The starting design was a 76-residue helical minibinder set against a galectin from Cobitoidei, the loaches; the target sequence may represent one domain of the protein.

Target sequence: MSEPGTTKRTMLGEILRYHTSQAVPCITAIDGPLKPGKGFIIRGIVNTNPTRIDINFRHKHGIAFHFNPRFTENRIVCNTCDVAWGEPEYPSAMPFKAGQPFEVYIYCTDRGFNVFVDGNQIHTYNHRFKQLNDIDVLGVRGDLQVTSVVA

Starting binder sequence: MSEESEEEEEEEKLLKAYYALKDIVEANDVSGMTKEEAKEFVDGYLGDDYTPEEKAHNAKLFEDLIRRKKRRLRRQ

Modelled complex:
């Protein structure tokens, strides 16, 4: 990861490049095998009348970690889908708000995924799909505009 | 109700493209392609069933796959 990203984009340039931030659903290849120590950043803006957002860490045959803010239920649902959906987990907070920007940081540890929203840890999701090397795609879809994905 | 289903179908289409491109990158030496050559290859290989936005997304996926392979080979 030596390529300099543009950490300070010009304000006008960002406005005029709005079409690149609206590509949902989108998928991003995960750089290298997923392993403890890798972190992921998803930045976006929640739509004004949102129903749901999905952030999915996937392997070829399913979803290893599904992170699912549900605005209609005012809660986040976390789960895994291999052959079928497993038992849901419910983080204790729902920090996403209609129309507001957000930053999700997901950090992979030996035990699971530590999930932070706007700098506050809201959940630890223990690994259920344990073949971490097979997790190779980060998918984002739903009622948001994605402004950046760092994987 | 079908909105969620349509979004799932769109995602599956993008996933299919990703795994097809991954097979190409793993089986071939494509590290010498320029960004323009890579986009032209991807557009031709995957065909016309993609919107311009999806084509840009697929080209970015291909570039990312190439970078991942280069990093992996350097570590060996």
């Amino acid at each position: 990861m030596s390529e300099p990203g543009t950490t300070k984009r010009t304000m006008l340039g960002e406005i005029l490049r709005y079409h690149t931030s609206q590509a949902v659903p989108c998928i991003t290849a995960i750089d290298g095998p997923l392993k403890p120590g890798k972190g992921f950043i998803i930045r976006g803006i929640v739509n004004t009348n949102p129903t749901r957002i999905d952030i999915n860490f996937r392997h070829k045959h399913g979803i290893a970690f599904h992170f699912n803010p549900r605005f209609t239920e005012n809660r986040i649902v976390c789960n895994t889908c291999d052959v079928a959906w497993g038992e849901p987990e419910y983080p204790s907070a729902m920090p996403f708000k209609a129309g507001q920007p957000f930053e999700v940081y997901i950090y992979c540890t030996d035990r699971g995924f530590n999930v932070f929203v706007d700098g506050n840890q809201i959940h630890t999701y223990n690994h259920r799909f344990k073949q971490l090397n097979d997790i190779d795609v980060l998918g984002v879809r739903g009622d948001l505009q994605v402004t950046s994905v760092v994987a | 109700m079908s909105e969620e289903s349509e979004e799932e179908e769109e995602e599956e289409k993008l996933l299919k493209a990703y795994y097809a491109l991954k097979d190409i990158v793993e089986a071939n030496d494509v590290s010498g392609m320029t960004k323009e050559e890579a986009k032209e290859f991807v557009d031709g290989y995957l065909g016309d069933d993609y919107t311009p936005e999806e084509k840009a997304h697929n080209a970015k996926l291909f570039e990312d796959l190439i970078r991942r392979k280069k990093r992996r080979l350097r570590r060996q």

Two binder helices formed the interface. On helix 1, Leu14, Leu15 and Tyr18 lay against a target strand at Ile27, while a run of glutamates faced target Pro25, Arg52 and Arg141, and Tyr19 and Lys22 reached target Asp136. On helix 3, His57 hydrogen-bonded to the backbone of target Ile27, and Leu61, Arg68 and Arg71 followed the target chain toward Asp31. All structures and binding effects described here came from computational prediction, with no laboratory measurement.

Round 1 introduced E7D/E11Y/L15Y, and the predicted hold on the target was looser than that of the starting design. Binder Glu7 had hydrogen-bonded to the backbone of target Gly142, Glu11 had formed a salt bridge with target Arg141, and Leu15 had rested on target Ile27 and Arg58. The variant could not be placed reliably. Shortening one acid, removing another and adding two bulky rings could each have disturbed the fit.

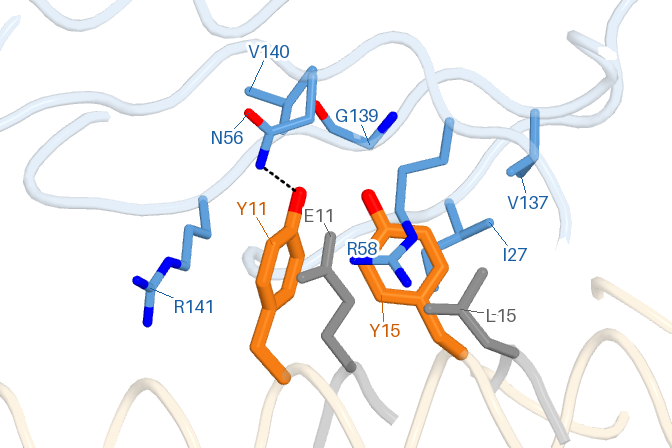
E11Y and L15Y near target Ile27, Arg58 and Arg141, with old side chains in gray, new ones in orange and target residues in blue. Each close-up shows one of several predicted models, with close polar atoms joined by dashes; the text counts only contacts that most of the models share.

With Y19K in place in round 2, the binder was predicted to roughly match the starting design. Tyr19 had hydrogen-bonded to target Asp136 and the Lys60 backbone, whereas the lysine made no lasting contact. New interactions elsewhere, including a salt bridge from binder Glu11 to target Arg58, may have compensated.

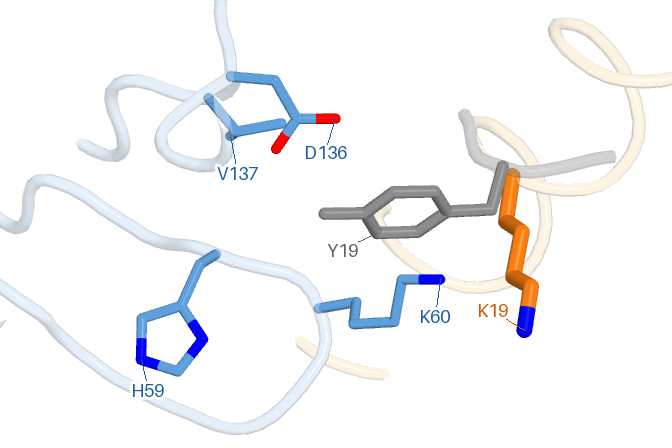
Y19K beside target His59, Lys60, Asp136 and Val137.

The round 3 variant carried E10N and was expected to bind about as readily as before. Asparagine leaned on target Pro25 just as glutamate had, suggesting that this contact did not require a negative charge.

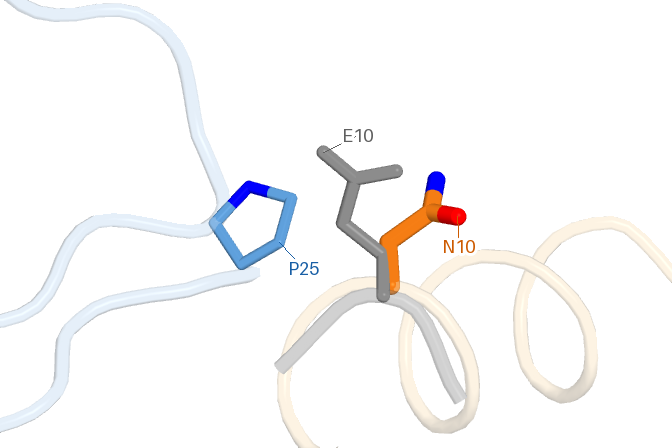
E10N beside target Pro25.

In round 4, modelled binding after E11A/L14T/R68H moved downward, and no dependable pose emerged. Alanine could not reproduce the salt bridge from Glu11 to target Arg141, and threonine offered less nonpolar surface than Leu14 had laid on target Pro25 and Ile27. Histidine replaced an arginine that had hydrogen-bonded to the backbone of target Ile30. The round did not separate these effects.

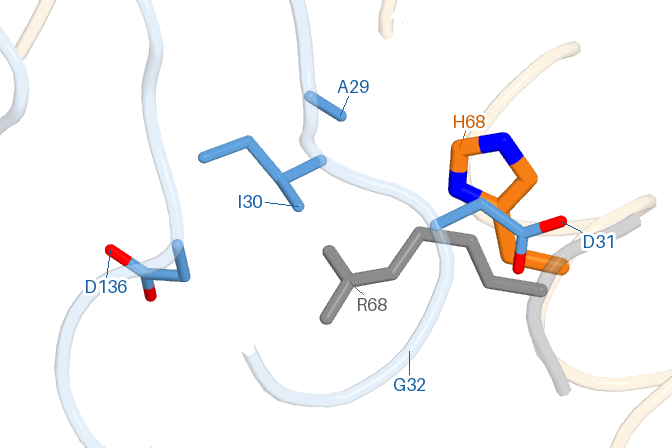
R68H near target Ala29, Ile30 and Asp31.

Round 5 combined E4R/L15Y/Y19M, and the predicted hold was neither firmer nor looser than at the start. Arg4 lost the salt bridge Glu4 had made with target Arg52, and Met19 found no steady partner. In a shifted pose, however, Tyr15 left target Ile27 and took over the hydrogen bonds to target Asp136 and the Lys60 backbone formerly made by Tyr19. Tyrosine could therefore be accommodated at position 15, at least alongside these substitutions.

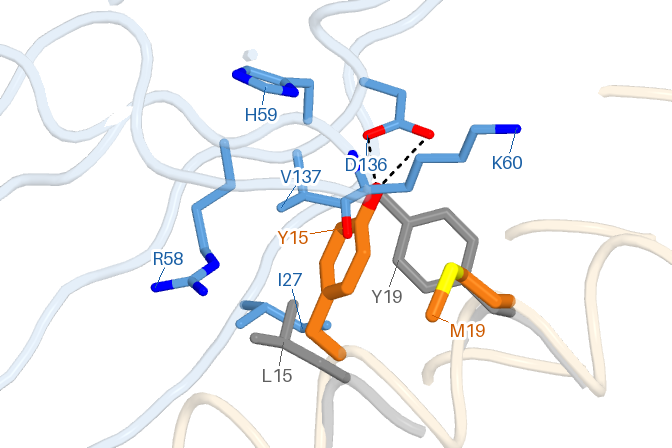
L15Y and Y19M near target Ile27, Arg58, Lys60 and Asp136.

With R71W in round 6, the binder appeared in the model to equal the starting design. Arg71 had formed a salt bridge with target Asp31, while tryptophan did not settle on the target. That charge pair seemed dispensable, perhaps because water competes well for such interactions at an interface edge.

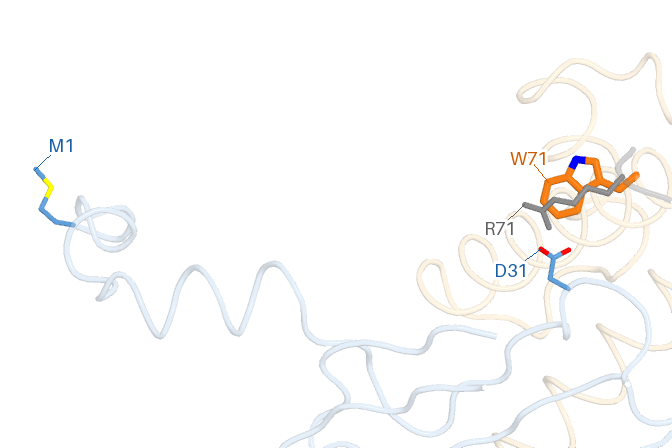
R71W with target Met1 and Asp31.

The round 7 variant, Y18F, was predicted to bind the target more readily and became the best design so far. Phenylalanine kept the ring's contacts with target Ile27, Ala29, Asp136 and Val137 but gave up the hydrogen bond to the Asp136 backbone. In this largely nonpolar patch, that bond may not have repaid the cost of stripping water from the hydroxyl. Binder Arg68 also gained contact with target Ala29.

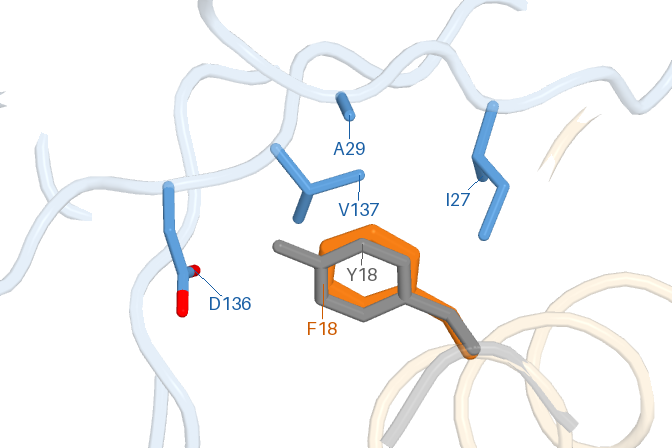
Y18F among target Ile27, Ala29, Asp136 and Val137.

In round 8, computed binding after L15E fell sharply relative to the Y18F design. Leu15 had nestled against target Ile27, Arg58 and Val137, and the glutamate variant had no trustworthy pose. Although the arginine offered a possible partner, placing a charge against the neighboring nonpolar side chains was probably too costly.

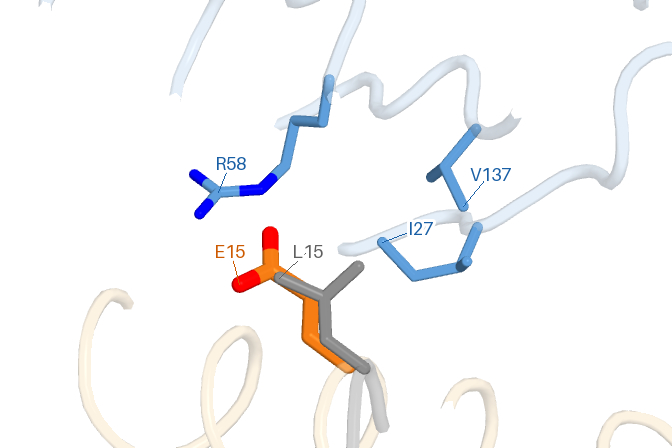
L15E near target Ile27, Arg58 and Val137.

Round 9 tested R68H alone, and the predicted hold was far firmer, so it joined Y18F in the best design so far. Arg68 had formed a salt bridge with target Asp31 and a hydrogen bond to the Ala29 backbone; histidine simply rested against both residues. The contacts did not explain the gain, although a compact ring may be cheaper to immobilize than a long, flexible chain. The result suggested that the loss in round 4 had come from E11A, L14T or both.

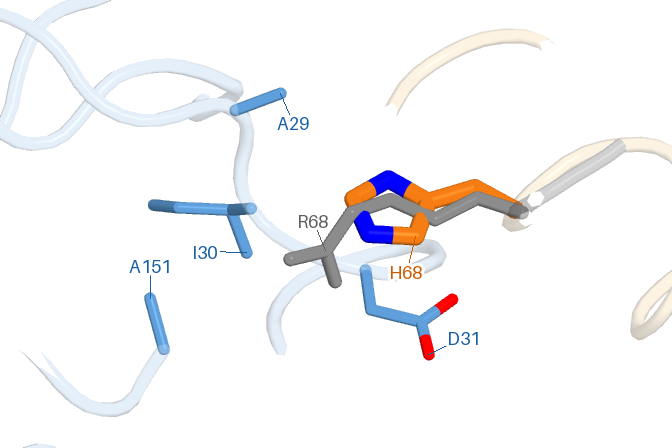
R68H beside target Ala29, Ile30 and Asp31.

With H68L in round 10, the binder was predicted to underperform the best design so far. Leucine touched the same target residues, Ala29 and Asp31, so compactness alone was evidently insufficient. A flat, polar ring may suit a site bordered by aspartate better than a branched hydrocarbon does.

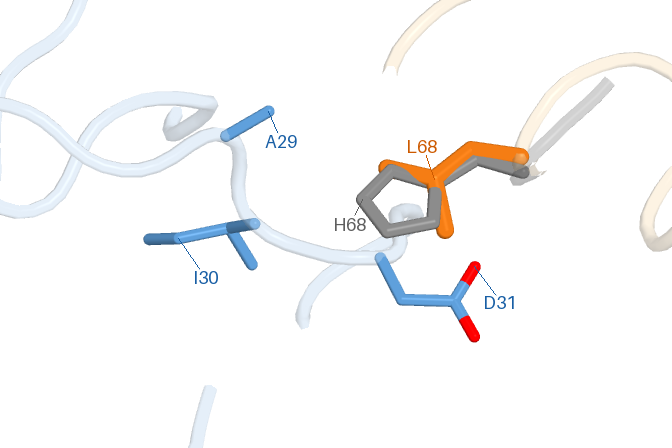
H68L beside target Ala29, Ile30 and Asp31.

The round 11 variant carried E7Q/E10T/E53A and was expected to bind more readily, so all three substitutions were carried forward. Gln7 preserved the hydrogen bond to the target Gly142 backbone and the contact with Pro25, while trading Arg141 for Val24. Thr10 stayed against target Pro25, and position 53 had no steady target contact before or after. Removing charge around the nonpolar proline may have helped, even though binder Glu3 now approached the like-charged target Asp143. No single substitution could be credited.

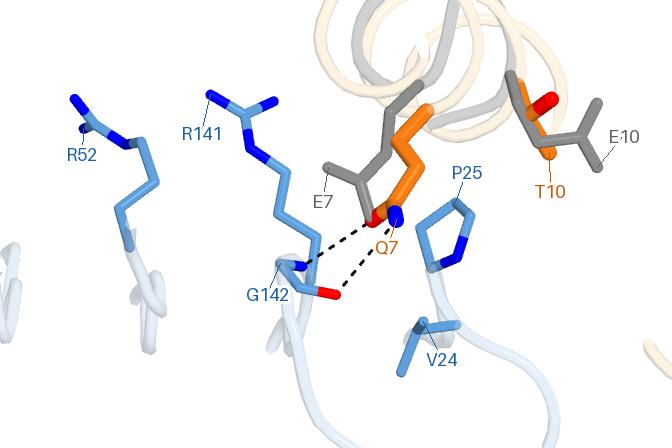
E7Q and E10T near target Val24, Pro25, Arg141 and Gly142.

In round 12, modelled binding after Y19F moved downward from this new design. Phenylalanine lay against target His59, Lys60, Asp136 and Val137 but could not make the tyrosine's hydrogen bonds, and binder Lys22 lost its salt bridge to Asp136. Because lysine and methionine had been tolerated here in earlier backgrounds, the hydroxyl was not always required. An inference consistent with all three is that a rigid ring held against these polar groups needed to bond with them, whereas flexible chains could move away.

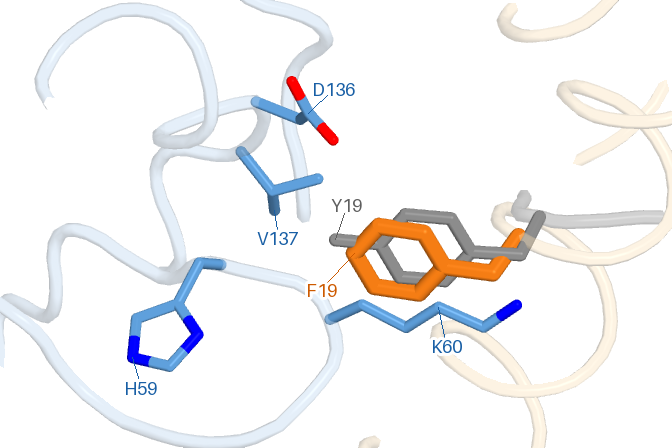
Y19F beside target His59, Lys60, Asp136 and Val137.

Round 13 introduced F18D, and the predicted hold was far looser than that of the best design so far. Where phenylalanine had covered target Ile27, Ala29, Asp136 and Val137, aspartate only grazed Ile27 and Val137. It probably left the nonpolar patch unfilled while bringing a negative charge near Asp136.

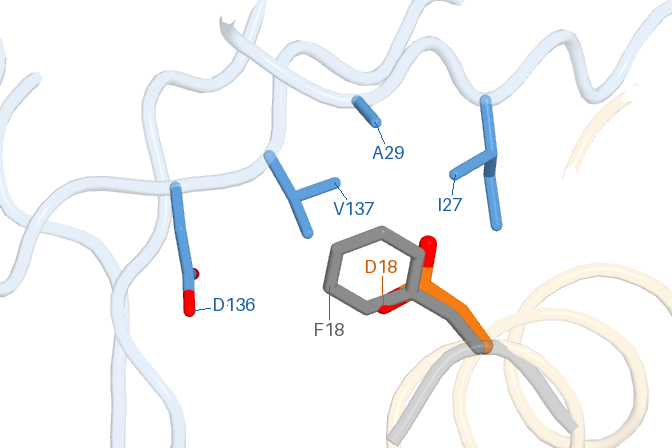
F18D among target Ile27, Ala29, Asp136 and Val137.

With L61F in round 14, the binder appeared in the model to fall short of the best design so far. Both side chains contacted target Ile27, so the contacts gave no clear reason. The larger, rigid ring may have fitted less comfortably against the strand.

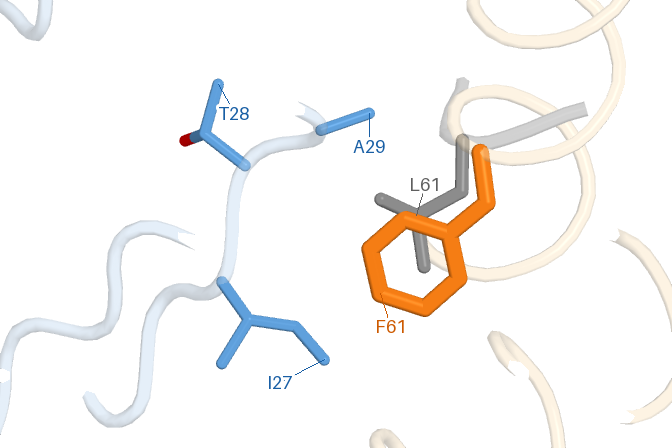
L61F beside target Ile27, Thr28 and Ala29.

The round 15 variant, L61I, was predicted to bind about as readily as the best design so far, and leucine was retained. Isoleucine maintained the contact with target Ile27. Together with round 14, this suggested that the position accepted different branching more easily than added bulk.

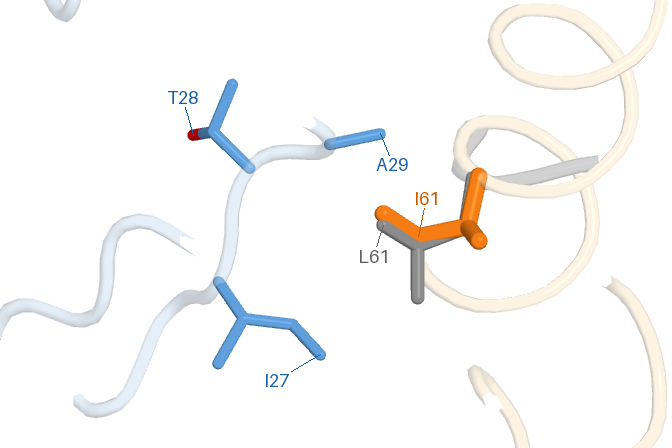
L61I beside target Ile27, Thr28 and Ala29.

In round 16, computed binding after E4K moved neither appreciably up nor down. Lysine lost the salt bridge from Glu4 to target Arg52 and found no replacement, while the unfavorable approach of binder Glu3 to target Asp143 disappeared. As in round 5, charge reversal was tolerated, suggesting that this end of helix 1 contributed little on balance.

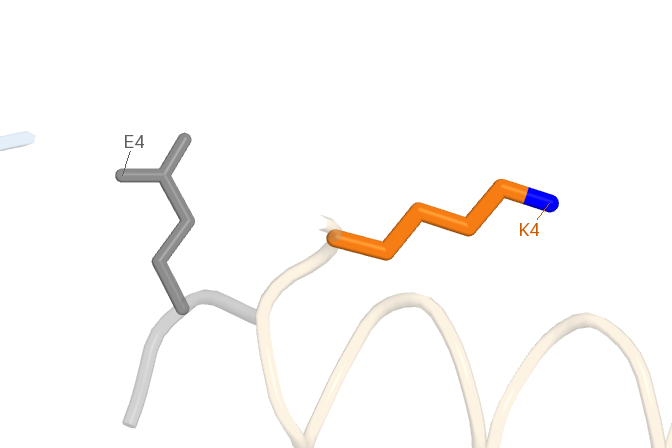
E4K with the old binder laid onto the new pose and no target residue close enough to be drawn.

Round 17 combined L14V/K22L/D64E, and the predicted hold was far looser than that of the best design so far. The shorter Val14 still reached target Ile27 but no longer Pro25, and Leu22 only brushed target Asp136, with which Lys22 had formed a salt bridge. Position 64 remained in marginal contact with target Ala29. Binder Phe18 also lost contact with target Ile27, so a loosened nonpolar core and the missing charge pair were both plausible causes.

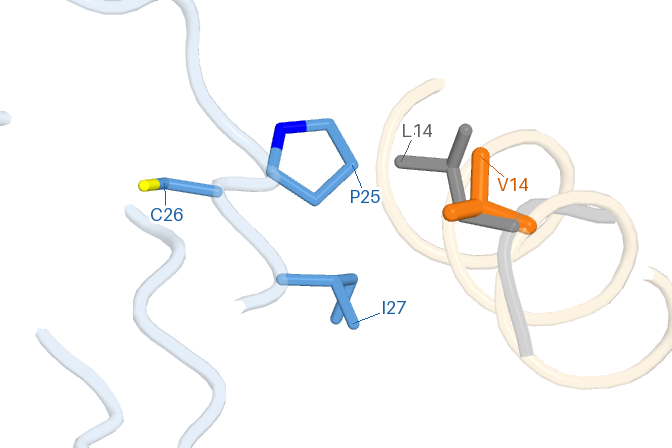
L14V beside target Pro25, Cys26 and Ile27.

With L14M/L65I/R71H in round 18, the binder was predicted to underperform the best design so far. Met14 kept the contact with target Ile27 but lost Pro25. Ile65, like the leucine before it, scarcely reached target Ala29, and His71 replaced the salt bridge to target Asp31 with a hydrogen bond. Since position 71 had tolerated tryptophan, position 14 was a plausible source of the loss, though it was never changed alone.

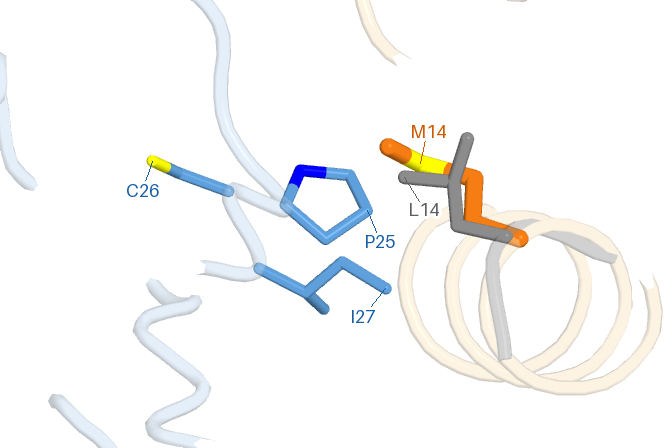
L14M beside target Pro25, Cys26 and Ile27.

The best design overall was that of round 11, carrying E7Q/E10T/Y18F/E53A/R68H. It was predicted to bind far better than the starting design, with a confidently modelled interface.

Final binder sequence: MSEESEQEETEEKLLKAFYALKDIVEANDVSGMTKEEAKEFVDGYLGDDYTPAEKAHNAKLFEDLIRHKKRRLRRQ

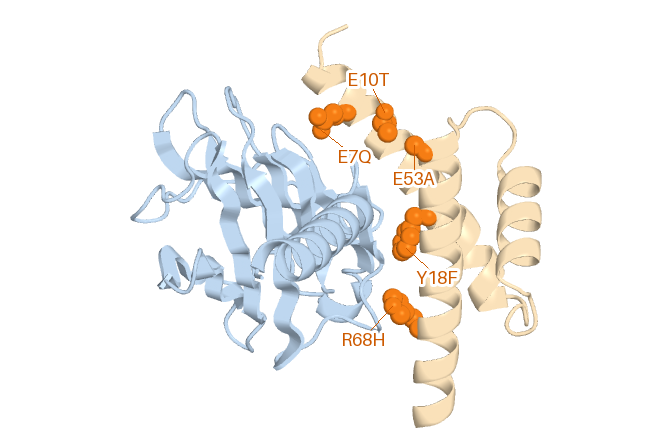
The final complex, with the target in pale blue, the binder in pale orange and side chains that differ from the start as orange spheres.

Taken together, the predictions favored a nonpolar core over target Pro25, Ile27, Ala29 and Val137. This meant phenylalanine at binder position 18, leucine at 15, leucine or isoleucine at 61, and probably leucine at 14, where it spanned Pro25 and Ile27. Around that core, they favored histidine over arginine or leucine at 68, and tyrosine over phenylalanine at 19, facing target Lys60 and Asp136. Neutral residues at 7, 10 and 53 were favored as a group.

The favored design also retained the pairings of binder Glu8 and Glu11 with target Arg141, Lys22 with target Asp136, and His57 with the target Ile27 backbone, although none of these binder residues was substituted alone. The peripheral salt bridges at positions 4 and 71 appeared expendable. The predictions argued most clearly against acidic residues at 15 or 18, and also against an aromatic ring at 61.